# Editing a nanobody against a Nitrososphaera protein

The target was the Nitrosopumilus output domain-containing protein from Nitrososphaera.

Target sequence: MKEIMNAVTDTFSIFGPNTSKVLMFHLENQFGLKPEDIPDKPEHFHAILQQLFGNYASSLELAICKQVRSSNPSHNSEFVRFLEHHALQEVKAA

Starting nanobody (VHH), numbered sequentially along the chain: QVQLVESGGRLVQTGGSLRLSCAASGDTSGIIIMGWFRQAPGKEREFVAAIILASGKPYYADSVAGRFTISRDNAKNTVALQMNSLKPEDTAIYYCAAVRLDYDYELYDYWGQGTQVTVSS

The two are predicted to dock like this:
Amino acid sequence: MKEIMNAVTDTFSIFGPNTSKVLMFHLENQFGLKPEDIPDKPEHFHAILQQLFGNYASSLELAICKQVRSSNPSHNSEFVRFLEHHALQEVKAA
Amino acid sequence: QVQLVESGGRLVQTGGSLRLSCAASGDTSGIIIMGWFRQAPGKEREFVAAIILASGKPYYADSVAGRFTISRDNAKNTVALQMNSLKPEDTAIYYCAAVRLDYDYELYDYWGQGTQVTVSS
């Protein structure tokens, strides 16, 4: 859980910490996904990223998963398995 | 790799309006976000606005919300910042920035050289 949230937060903080906060606010208020629920709702997170980032969503999800595994190479959560499986299939099909 | 060129900075009166533009060139495939930061003399650089290029979803700092509008043009490699109701506190060098996602799933940020905006009393 913490590794996943750190990776998501760090990915969206590339412009600074306020950028991540604005995104988390919009996830909850516009899409109904609470930040603390992201690790348990990878399907909903995927759908939101698709809506925001279009064709880059799958690559962004792989970037997040890469960061999770970089922090903990033995990480094997359902969140990472779901995102990698679906993102790799979309990248391969394209 | 990516070059960002800002334009449009100039001297304007309090209450005036100004439009900044930023064009991206070079290896622009994979740019997912573009935005604006500013730095006033003696202050830290601060976030102003950003836009997700695919959806057009904008973000704004609280200090500029309602006064500034970020937009992308149809080419999607150019963003603009419309600045209305300008105040002396908006005086700064405005920097364009971009986030690019590469083929190895790494994120990189790129910065322009900046354009000076001066708002006089």
């Amino acid at each position: 859980m913490k590794e996943i949230m750190n990776a998501v937060t760090d990915t969206f903080s590339i412009f600074g910490p306020n950028t991540s906060k604005v995104l988390m606010f919009h996830l909850e208020n516009q899409f109904g996904l609470k930040p603390e629920d992201i690790p348990d709702k990878p399907e909903h997170f995927h759908a939101i990223l698709q809506q925001l980032f279009g064709n880059y969503a799958s690559s962004l999800e792989l970037a997040i998963c890469k960061q999770v595994r970089s922090s903990n190479p033995s990480h094997n959560s359902e969140f990472v398995r779901f995102l990698e499986h679906h993102a790799l299939q979309e990248v391969k099909a394209a | 790799q990516v070059q960002l060129v800002e334009s449009g900075g100039r001297l304007v009166q309090t209450g005036g309006s100004l439009r900044l533009s930023c064009a991206a060139s070079g290896d622009t495939s994979g740019i997912i976000i573009m935005g604006w930061f500013r730095q006033a003399p003696g202050k830290e650089r601060e976030f102003v606005a950003a836009i997700i290029l695919a959806s057009g979803k904008p973000y704004y700092a609280d200090s500029v919300a309602g006064r500034f509008t970020i937009s992308r043009d149809n080419a999607k490699n150019t963003v603009a910042l419309q600045m209305n109701s300008l105040k002396p506190e908006d005086t700064a060098i405005y920097y364009c920035a971009a986030v690019r996602l590469d083929y190895d799933y790494e994120l990189y940020d790129y910065w322009g050289q900046g354009t000076q905006v001066t708002v006089s009393s």

All structures and outcomes here were computed predictions, untested by experiment.

## Step 1: Ser29Asp and Leu101Ile

Ser29Asp in CDR1 and Leu101Ile in CDR3 were together predicted to stabilize the complex. Binder residue 29 only grazed the target's Tyr56 before and after, and Ile101 rested on the target's Ser59 and Leu60 just as leucine had. The branched isoleucine may have fitted that helix better, but the unchanged contacts did not explain the gain. Both edits entered the running best.

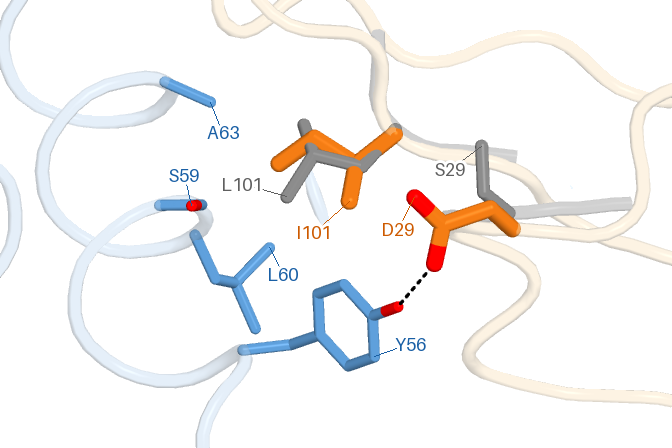
Leu101Ile and Ser29Asp, with old side chains in gray, new ones in orange, and target residues Tyr56, Ser59, Leu60 and Ala63 in blue. Here and below, any dashes link polar atoms that lie close in one sampled model; some don't hold up in repeat predictions, and the text doesn't count them.

## Step 2: Ile33Asn and Tyr108Ile

The predicted effect of Ile33Asn in CDR1 with Tyr108Ile in CDR3 was negative. Ile33 had lain against the target's Phe15 and Phe53, whereas asparagine reached only Phe15. Position 108 lost a faint contact with target Ile14. Among other shifts, binder Ile32 left Phe53 and binder Phe37 left Phe15. A polar amide probably suited these aromatic rings poorly. Neither edit was kept.

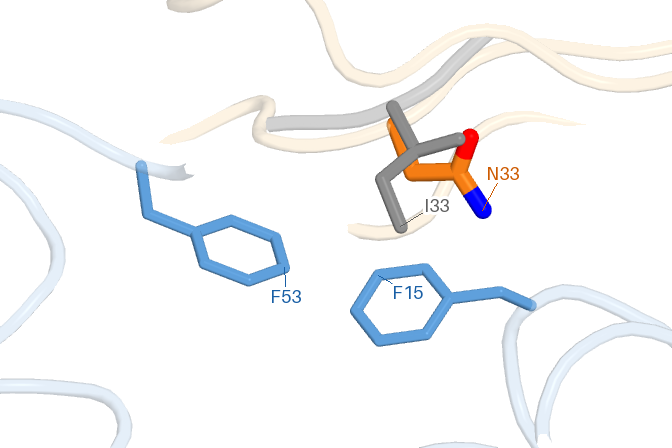
Ile33Asn with the target's Phe15 and Phe53.

## Step 3: Asp29Phe and Tyr103Glu

Asp29Phe in CDR1 and Tyr103Glu in CDR3 were predicted to be harmful and were dropped. Phenylalanine only brushed the target's Tyr56, as aspartate had, and neither residue at 103 had a lasting partner. Elsewhere, binder Leu107 lost target Leu60 while binder Tyr59 gained target Leu23. The contacts at the edited sites offered no explanation.

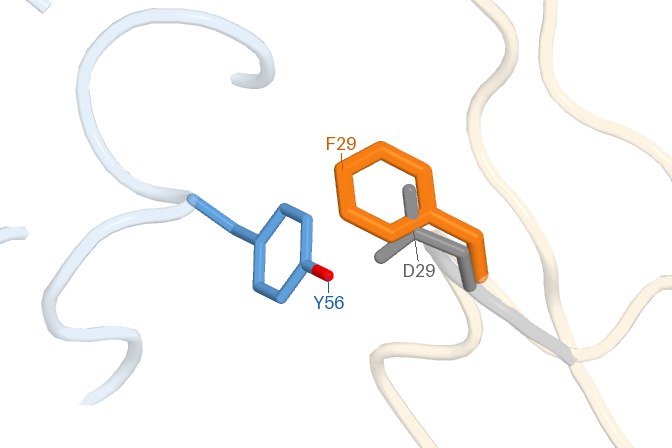
Asp29Phe with the target's Tyr56.

## Step 4: Ile52Arg and Lys57Gly

Two CDR2 edits, Ile52Arg and Lys57Gly, were predicted to destabilize the complex severely. Binder Ile52 had sat on the target's Leu52 and Phe53, and Lys57 on its His26 and Leu52. The variant could not be placed reliably, so its contacts were unknown. A charge on a hydrophobic patch and the loss of a supporting side chain were both plausible causes. The running best stood.

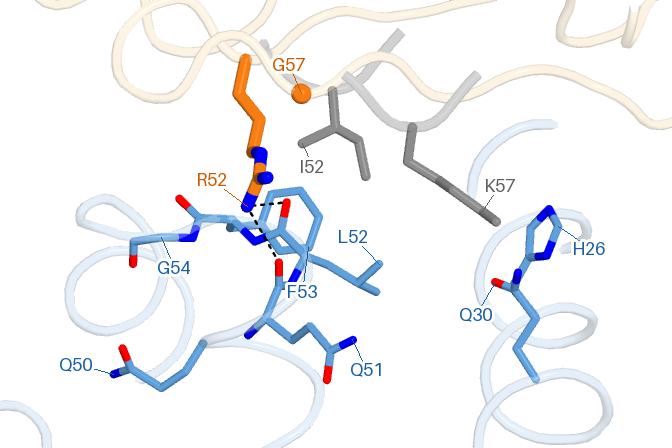
Ile52Arg and Lys57Gly with target residues including His26, Gln30, Leu52 and Phe53.

## Step 5: Tyr59Glu and Ala97Leu

For Tyr59Glu in CDR2 and Ala97Leu in CDR3, the predicted effect was strongly negative. Tyr59 had covered the target's Val22 and His26, and Ala97 had met its Phe15. No trustworthy arrangement of the complex emerged afterward. Glutamate may have been a poor replacement for a ring against Val22, or leucine may have crowded Phe15. Both edits were discarded.

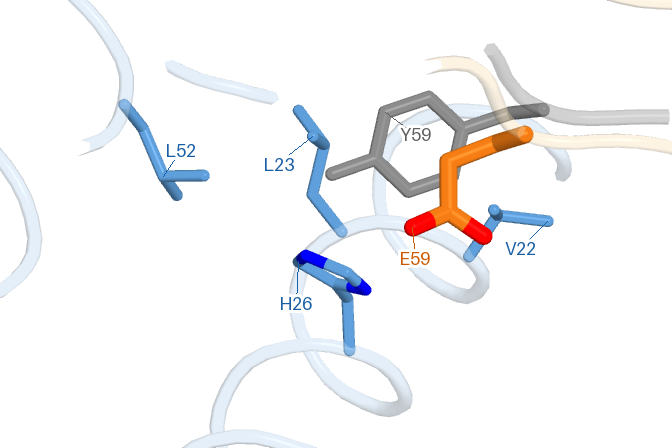
Tyr59Glu with the target's Val22, Leu23, His26 and Leu52.

## Step 6: Ala97Arg, Glu106Lys and Tyr108Asn

The CDR3 edits Ala97Arg, Glu106Lys and Tyr108Asn were predicted to destabilize the complex. Position 97 traded its packing against target Phe15 for a hydrogen bond to the backbone of target Ile14. Reversing the charge at 106 removed the salt bridge to target Lys66, and Asn108 no longer reached Ile14. The new hydrogen bond apparently did not repay these losses, and the set was rejected.

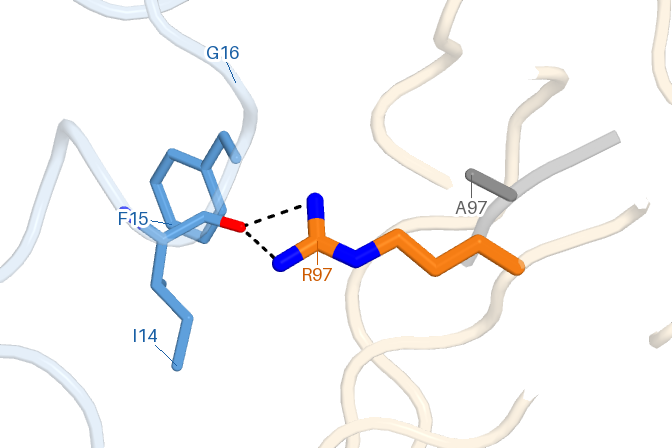
Ala97Arg with the target's Ile14, Phe15 and Gly16.

## Step 7: Gly35Pro, Ile101Phe and Tyr108Lys

Gly35Pro in CDR1, with Ile101Phe and Tyr108Lys in CDR3, was predicted to be very harmful. Gly35 had made no consistent target contact, Ile101 had leaned on target Ser59 and Leu60, and Tyr108 had skimmed target Ile14. The variant's placement was too uncertain to interpret. Proline might have distorted the nanobody's backbone, or phenylalanine might have been too bulky against the helix. Nothing was carried forward.

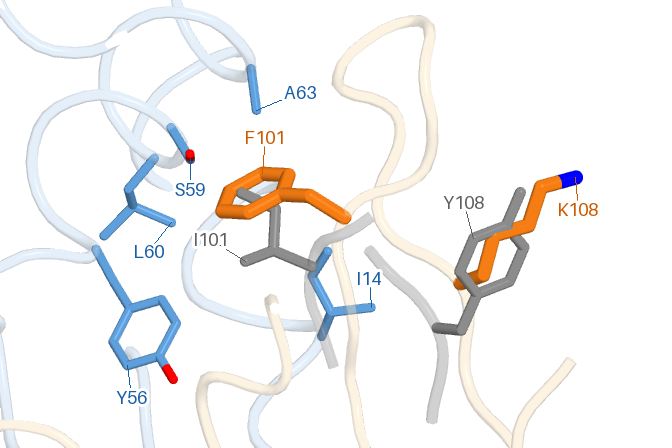
Ile101Phe and Tyr108Lys with the target's Ile14, Tyr56, Ser59, Leu60 and Ala63.

## Step 8: Lys57Val and Tyr59Phe

The predicted effect of Lys57Val and Tyr59Phe, both in CDR2, was positive. Valine kept lysine's contacts with target His26 and Leu52, using a compact, uncharged side chain. The ring at 59 stayed on target Val22 and exchanged His26 for target Leu23. Less polar side chains plausibly suited this largely hydrophobic surface, though neither edit was tried alone. The pair joined the running best.

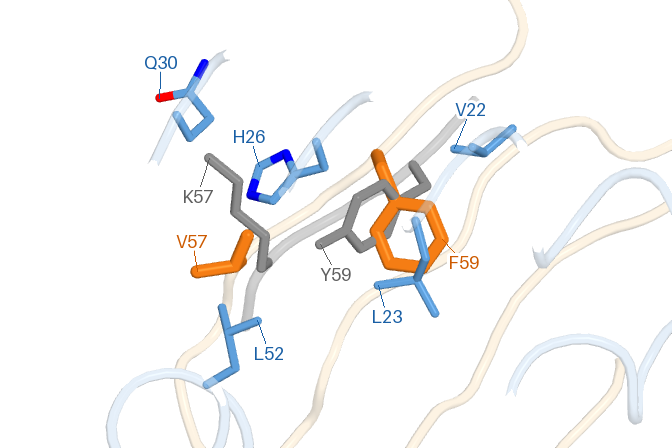
Tyr59Phe and Lys57Val with the target's Val22, Leu23, His26, Gln30 and Leu52.

## Step 9: Ile33Asp and Tyr108Asn

Ile33Asp in CDR1 and Tyr108Asn in CDR3 were predicted to be harmful. Like asparagine in step 2, Asp33 kept target Phe15 but lost target Phe53. Position 108 remained marginal at target Ile14, while binder Asp109 lost Ile14 and binder Phe47 lost target Val22. This again suggested that position 33 needed a hydrophobic residue, although both steps had also changed Tyr108. The edits were set aside.

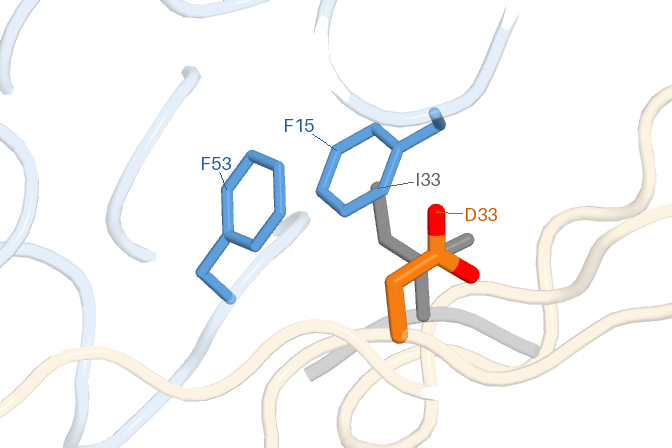
Ile33Asp with the target's Phe15 and Phe53.

## Step 10: Phe59Tyr and Glu106Asp

Phe59Tyr in CDR2 and Glu106Asp in CDR3 were predicted to be harmless, with no clear gain. The restored tyrosine met target Val22 and Leu23 as phenylalanine had, and the shorter acid still formed the salt bridge to target Lys66. Binder Phe47 lost Val22 at no evident cost. Both swaps seemed to preserve the chemistry that mattered, and the running best was left unchanged.

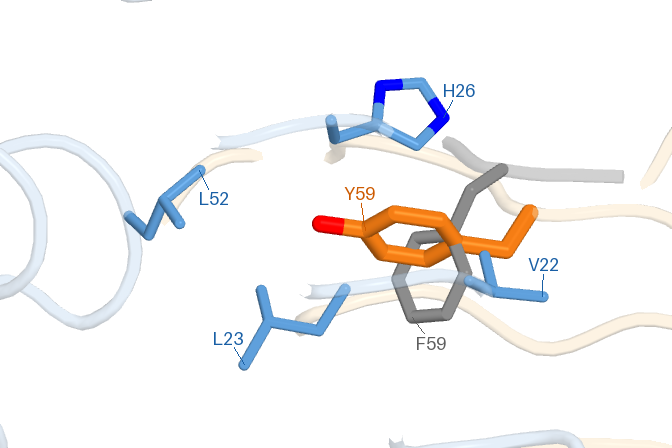
Phe59Tyr with the target's Val22, Leu23, His26 and Leu52.

## Step 11: Phe59Tyr, Glu106Asp and Asp109Leu

Phe59Tyr and Glu106Asp, now joined by Asp109Leu in CDR3, were predicted to stabilize the complex. Asp109 had touched only target Ile14, whereas leucine covered both Ile14 and the neighboring Phe15. Binder Phe47 and Ala50 also closed on Phe15, Tyr59 added target Thr19, and Asp106 held the salt bridge.

Since the first two edits had been neutral in step 10, the gain pointed to Asp109Leu, probably because it replaced a charge with a nonpolar group beside two hydrophobic residues. All three edits entered the running best.

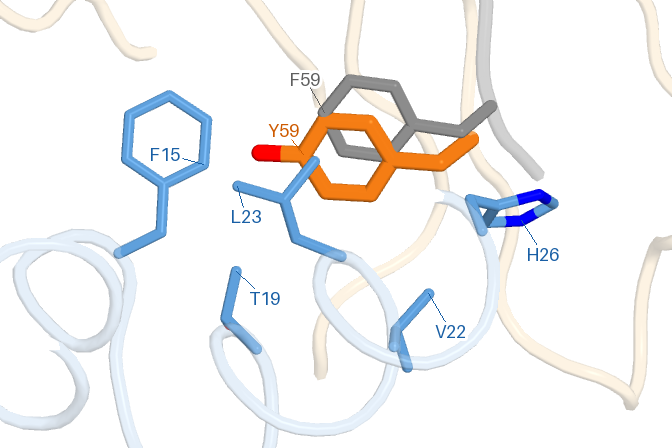
Phe59Tyr with the target's Phe15, Thr19, Val22, Leu23 and His26.

## Step 12: Asp104Gly and Leu109Gln

Asp104Gly and Leu109Gln in CDR3 had a negative predicted effect. Glycine retained the backbone hydrogen bond from 104 to target Lys66. Gln109 formed a hydrogen bond to the backbone of target Ile14 but gave up leucine's packing against Ile14 and Phe15. That loss seemed the likelier cause, although glycine could also have loosened the loop. Neither edit was retained.

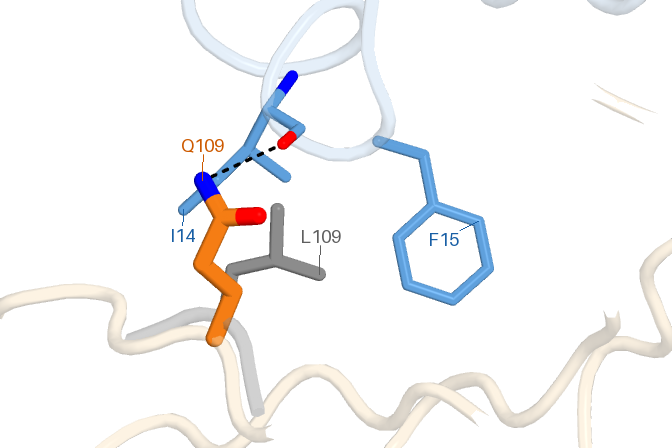
Leu109Gln with the target's Ile14 and Phe15.

## Step 13: Ile32Gly, Val57Gly and Leu107Glu

Ile32Gly, Val57Gly and Leu107Glu, one in each CDR, were predicted to destabilize the complex greatly. Ile32 had rested on target Phe53 and Tyr56, Val57 on target Leu52, and Leu107 on target Thr11. The variant had no dependable bound orientation. Removing hydrophobic side chains from all three loops probably took away too much packing, but their shares could not be separated. The set was discarded.

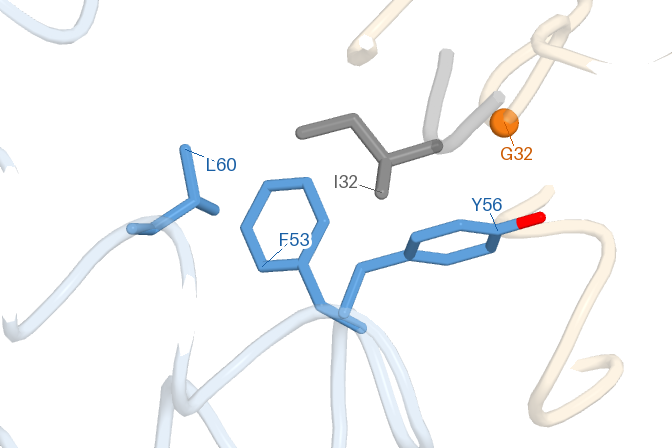
Ile32Gly with the target's Phe53, Tyr56 and Leu60.

## Step 14: Ile52Arg and Leu109Lys

Ile52Arg in CDR2 with Leu109Lys in CDR3 was predicted to be very harmful. Arg52 still lay against target Leu52 and Phe53, and Lys109 still met target Ile14 and Phe15, even adding a hydrogen bond to the Ile14 backbone. Binder Ser55, however, lost its backbone-to-backbone hydrogen bond with target Leu52. The retained contacts probably concealed the cost of pulling charges out of water onto nonpolar surfaces. The running best stayed.

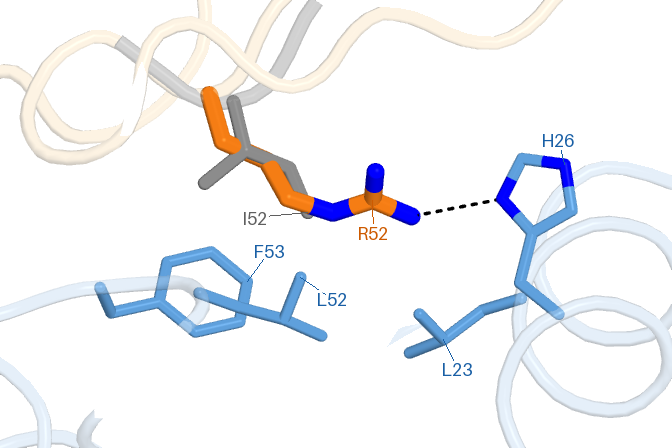
Ile52Arg with the target's Leu23, His26, Leu52 and Phe53.

## Step 15: Gly30Phe and Ala50Leu

The predicted effect of Gly30Phe in CDR1 and Ala50Leu in CDR2 was roughly neutral. Position 30 exchanged a backbone hydrogen bond to target Tyr56 for packing against that residue and target Ser59. Leu50 kept target Phe15 and reached target Thr19, which binder Tyr59 then lost. Gains and losses may have cancelled, and the edits were not adopted.

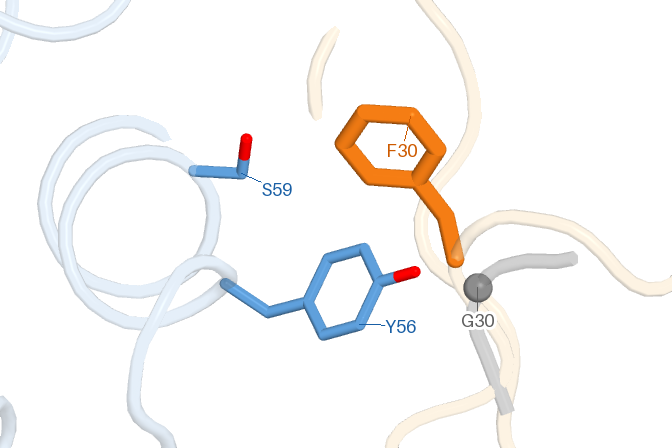
Gly30Phe with the target's Tyr56 and Ser59.

## Step 16: Asp29Val, Ser55Tyr and Tyr108Phe

Asp29Val in CDR1, Ser55Tyr in CDR2 and Tyr108Phe in CDR3 were predicted to destabilize the complex. Positions 29 and 108 stayed peripheral. Tyr55 kept the backbone pairing with target Leu52 and added target Phe31 and Gln51, but serine's other hydrogen bond to the Leu52 backbone disappeared, and binder Val57 lost Leu52. The small hydroxyl side chain may have fitted better than a broad ring. All three were dropped.

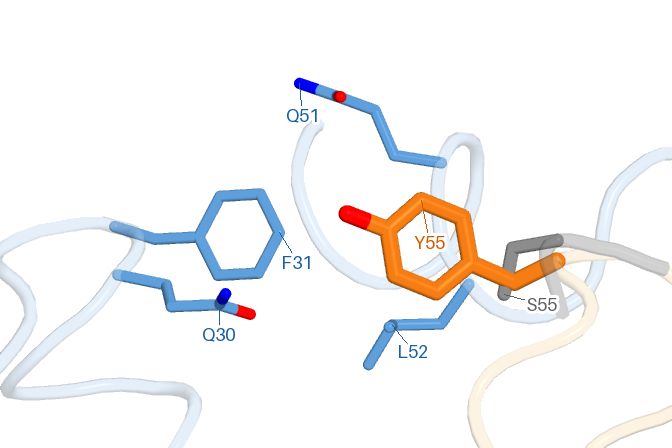
Ser55Tyr with the target's Gln30, Phe31, Gln51 and Leu52.

## Step 17: Ala50Pro, Asp106Ser and Leu107Arg

Ala50Pro in CDR2, with Asp106Ser and Leu107Arg in CDR3, had a strongly negative predicted effect. Serine gave up the salt bridge and scarcely reached target Lys66. Pro50 stayed on target Phe15, though binder Phe47 left it, and Arg107 stayed on target Thr11 while adding a hydrogen bond to its backbone. The lost ion pair, the added positive charge or strain from proline could each have contributed. None was kept.

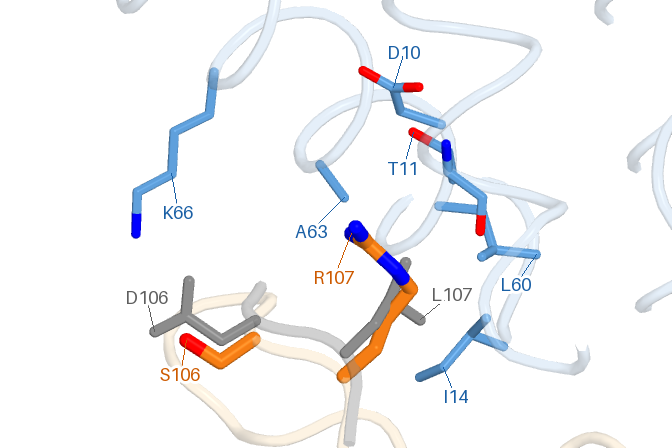
Leu107Arg and Asp106Ser with target residues including Asp10, Thr11, Ile14 and Lys66.

## The final design and what the target wanted

The overall best was the design from step 11, carrying Ser29Asp, Lys57Val, Leu101Ile, Glu106Asp and Asp109Leu, with position 59 back at tyrosine. It was predicted to form a much more stable complex than the starting nanobody, and its interface was modelled with confidence.

Final sequence: QVQLVESGGRLVQTGGSLRLSCAASGDTDGIIIMGWFRQAPGKEREFVAAIILASGVPYYADSVAGRFTISRDNAKNTVALQMNSLKPEDTAIYYCAAVRIDYDYDLYLYWGQGTQVTVSS

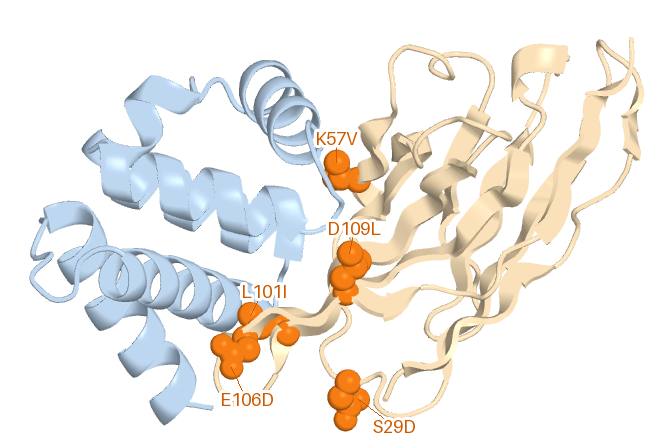
The whole final complex, with the target in pale blue, the binder in pale orange and side chains that differ from the start as orange spheres.

The predictions favored hydrophobic cover over two target patches. The target's Ile14 and Phe15 were enclosed by binder Ile33, Phe37, Phe47, Ala50, Ala97, Val99 and Leu109, with leucine at 109 the best-supported single gain. The target's Leu52, Phe53 and Tyr56 were covered by binder Ile32, Ile33, Ile52, Ala54 and Val57. Along the adjoining target helix, binder Ile101 met Ser59 and Leu60, and binder Tyr105 met Ser59, Leu62 and Ala63.

Around these patches, the favored binders had tyrosine or phenylalanine at 59, serine at 55 for the target's Leu52 backbone, leucine at 107 against its Thr11, and either acid at 106 for its Lys66.

The predictions disfavored designs with polar or charged residues at binder positions 33, 52 or 109, bulk at 97, glycine at 32 or 57, proline at 35 or 50, or no acid at 106. Most of these lessons were inferred from combined edits. New hydrogen bonds to the target's backbone repeatedly failed to rescue designs that had given up nonpolar side chains or the salt bridge.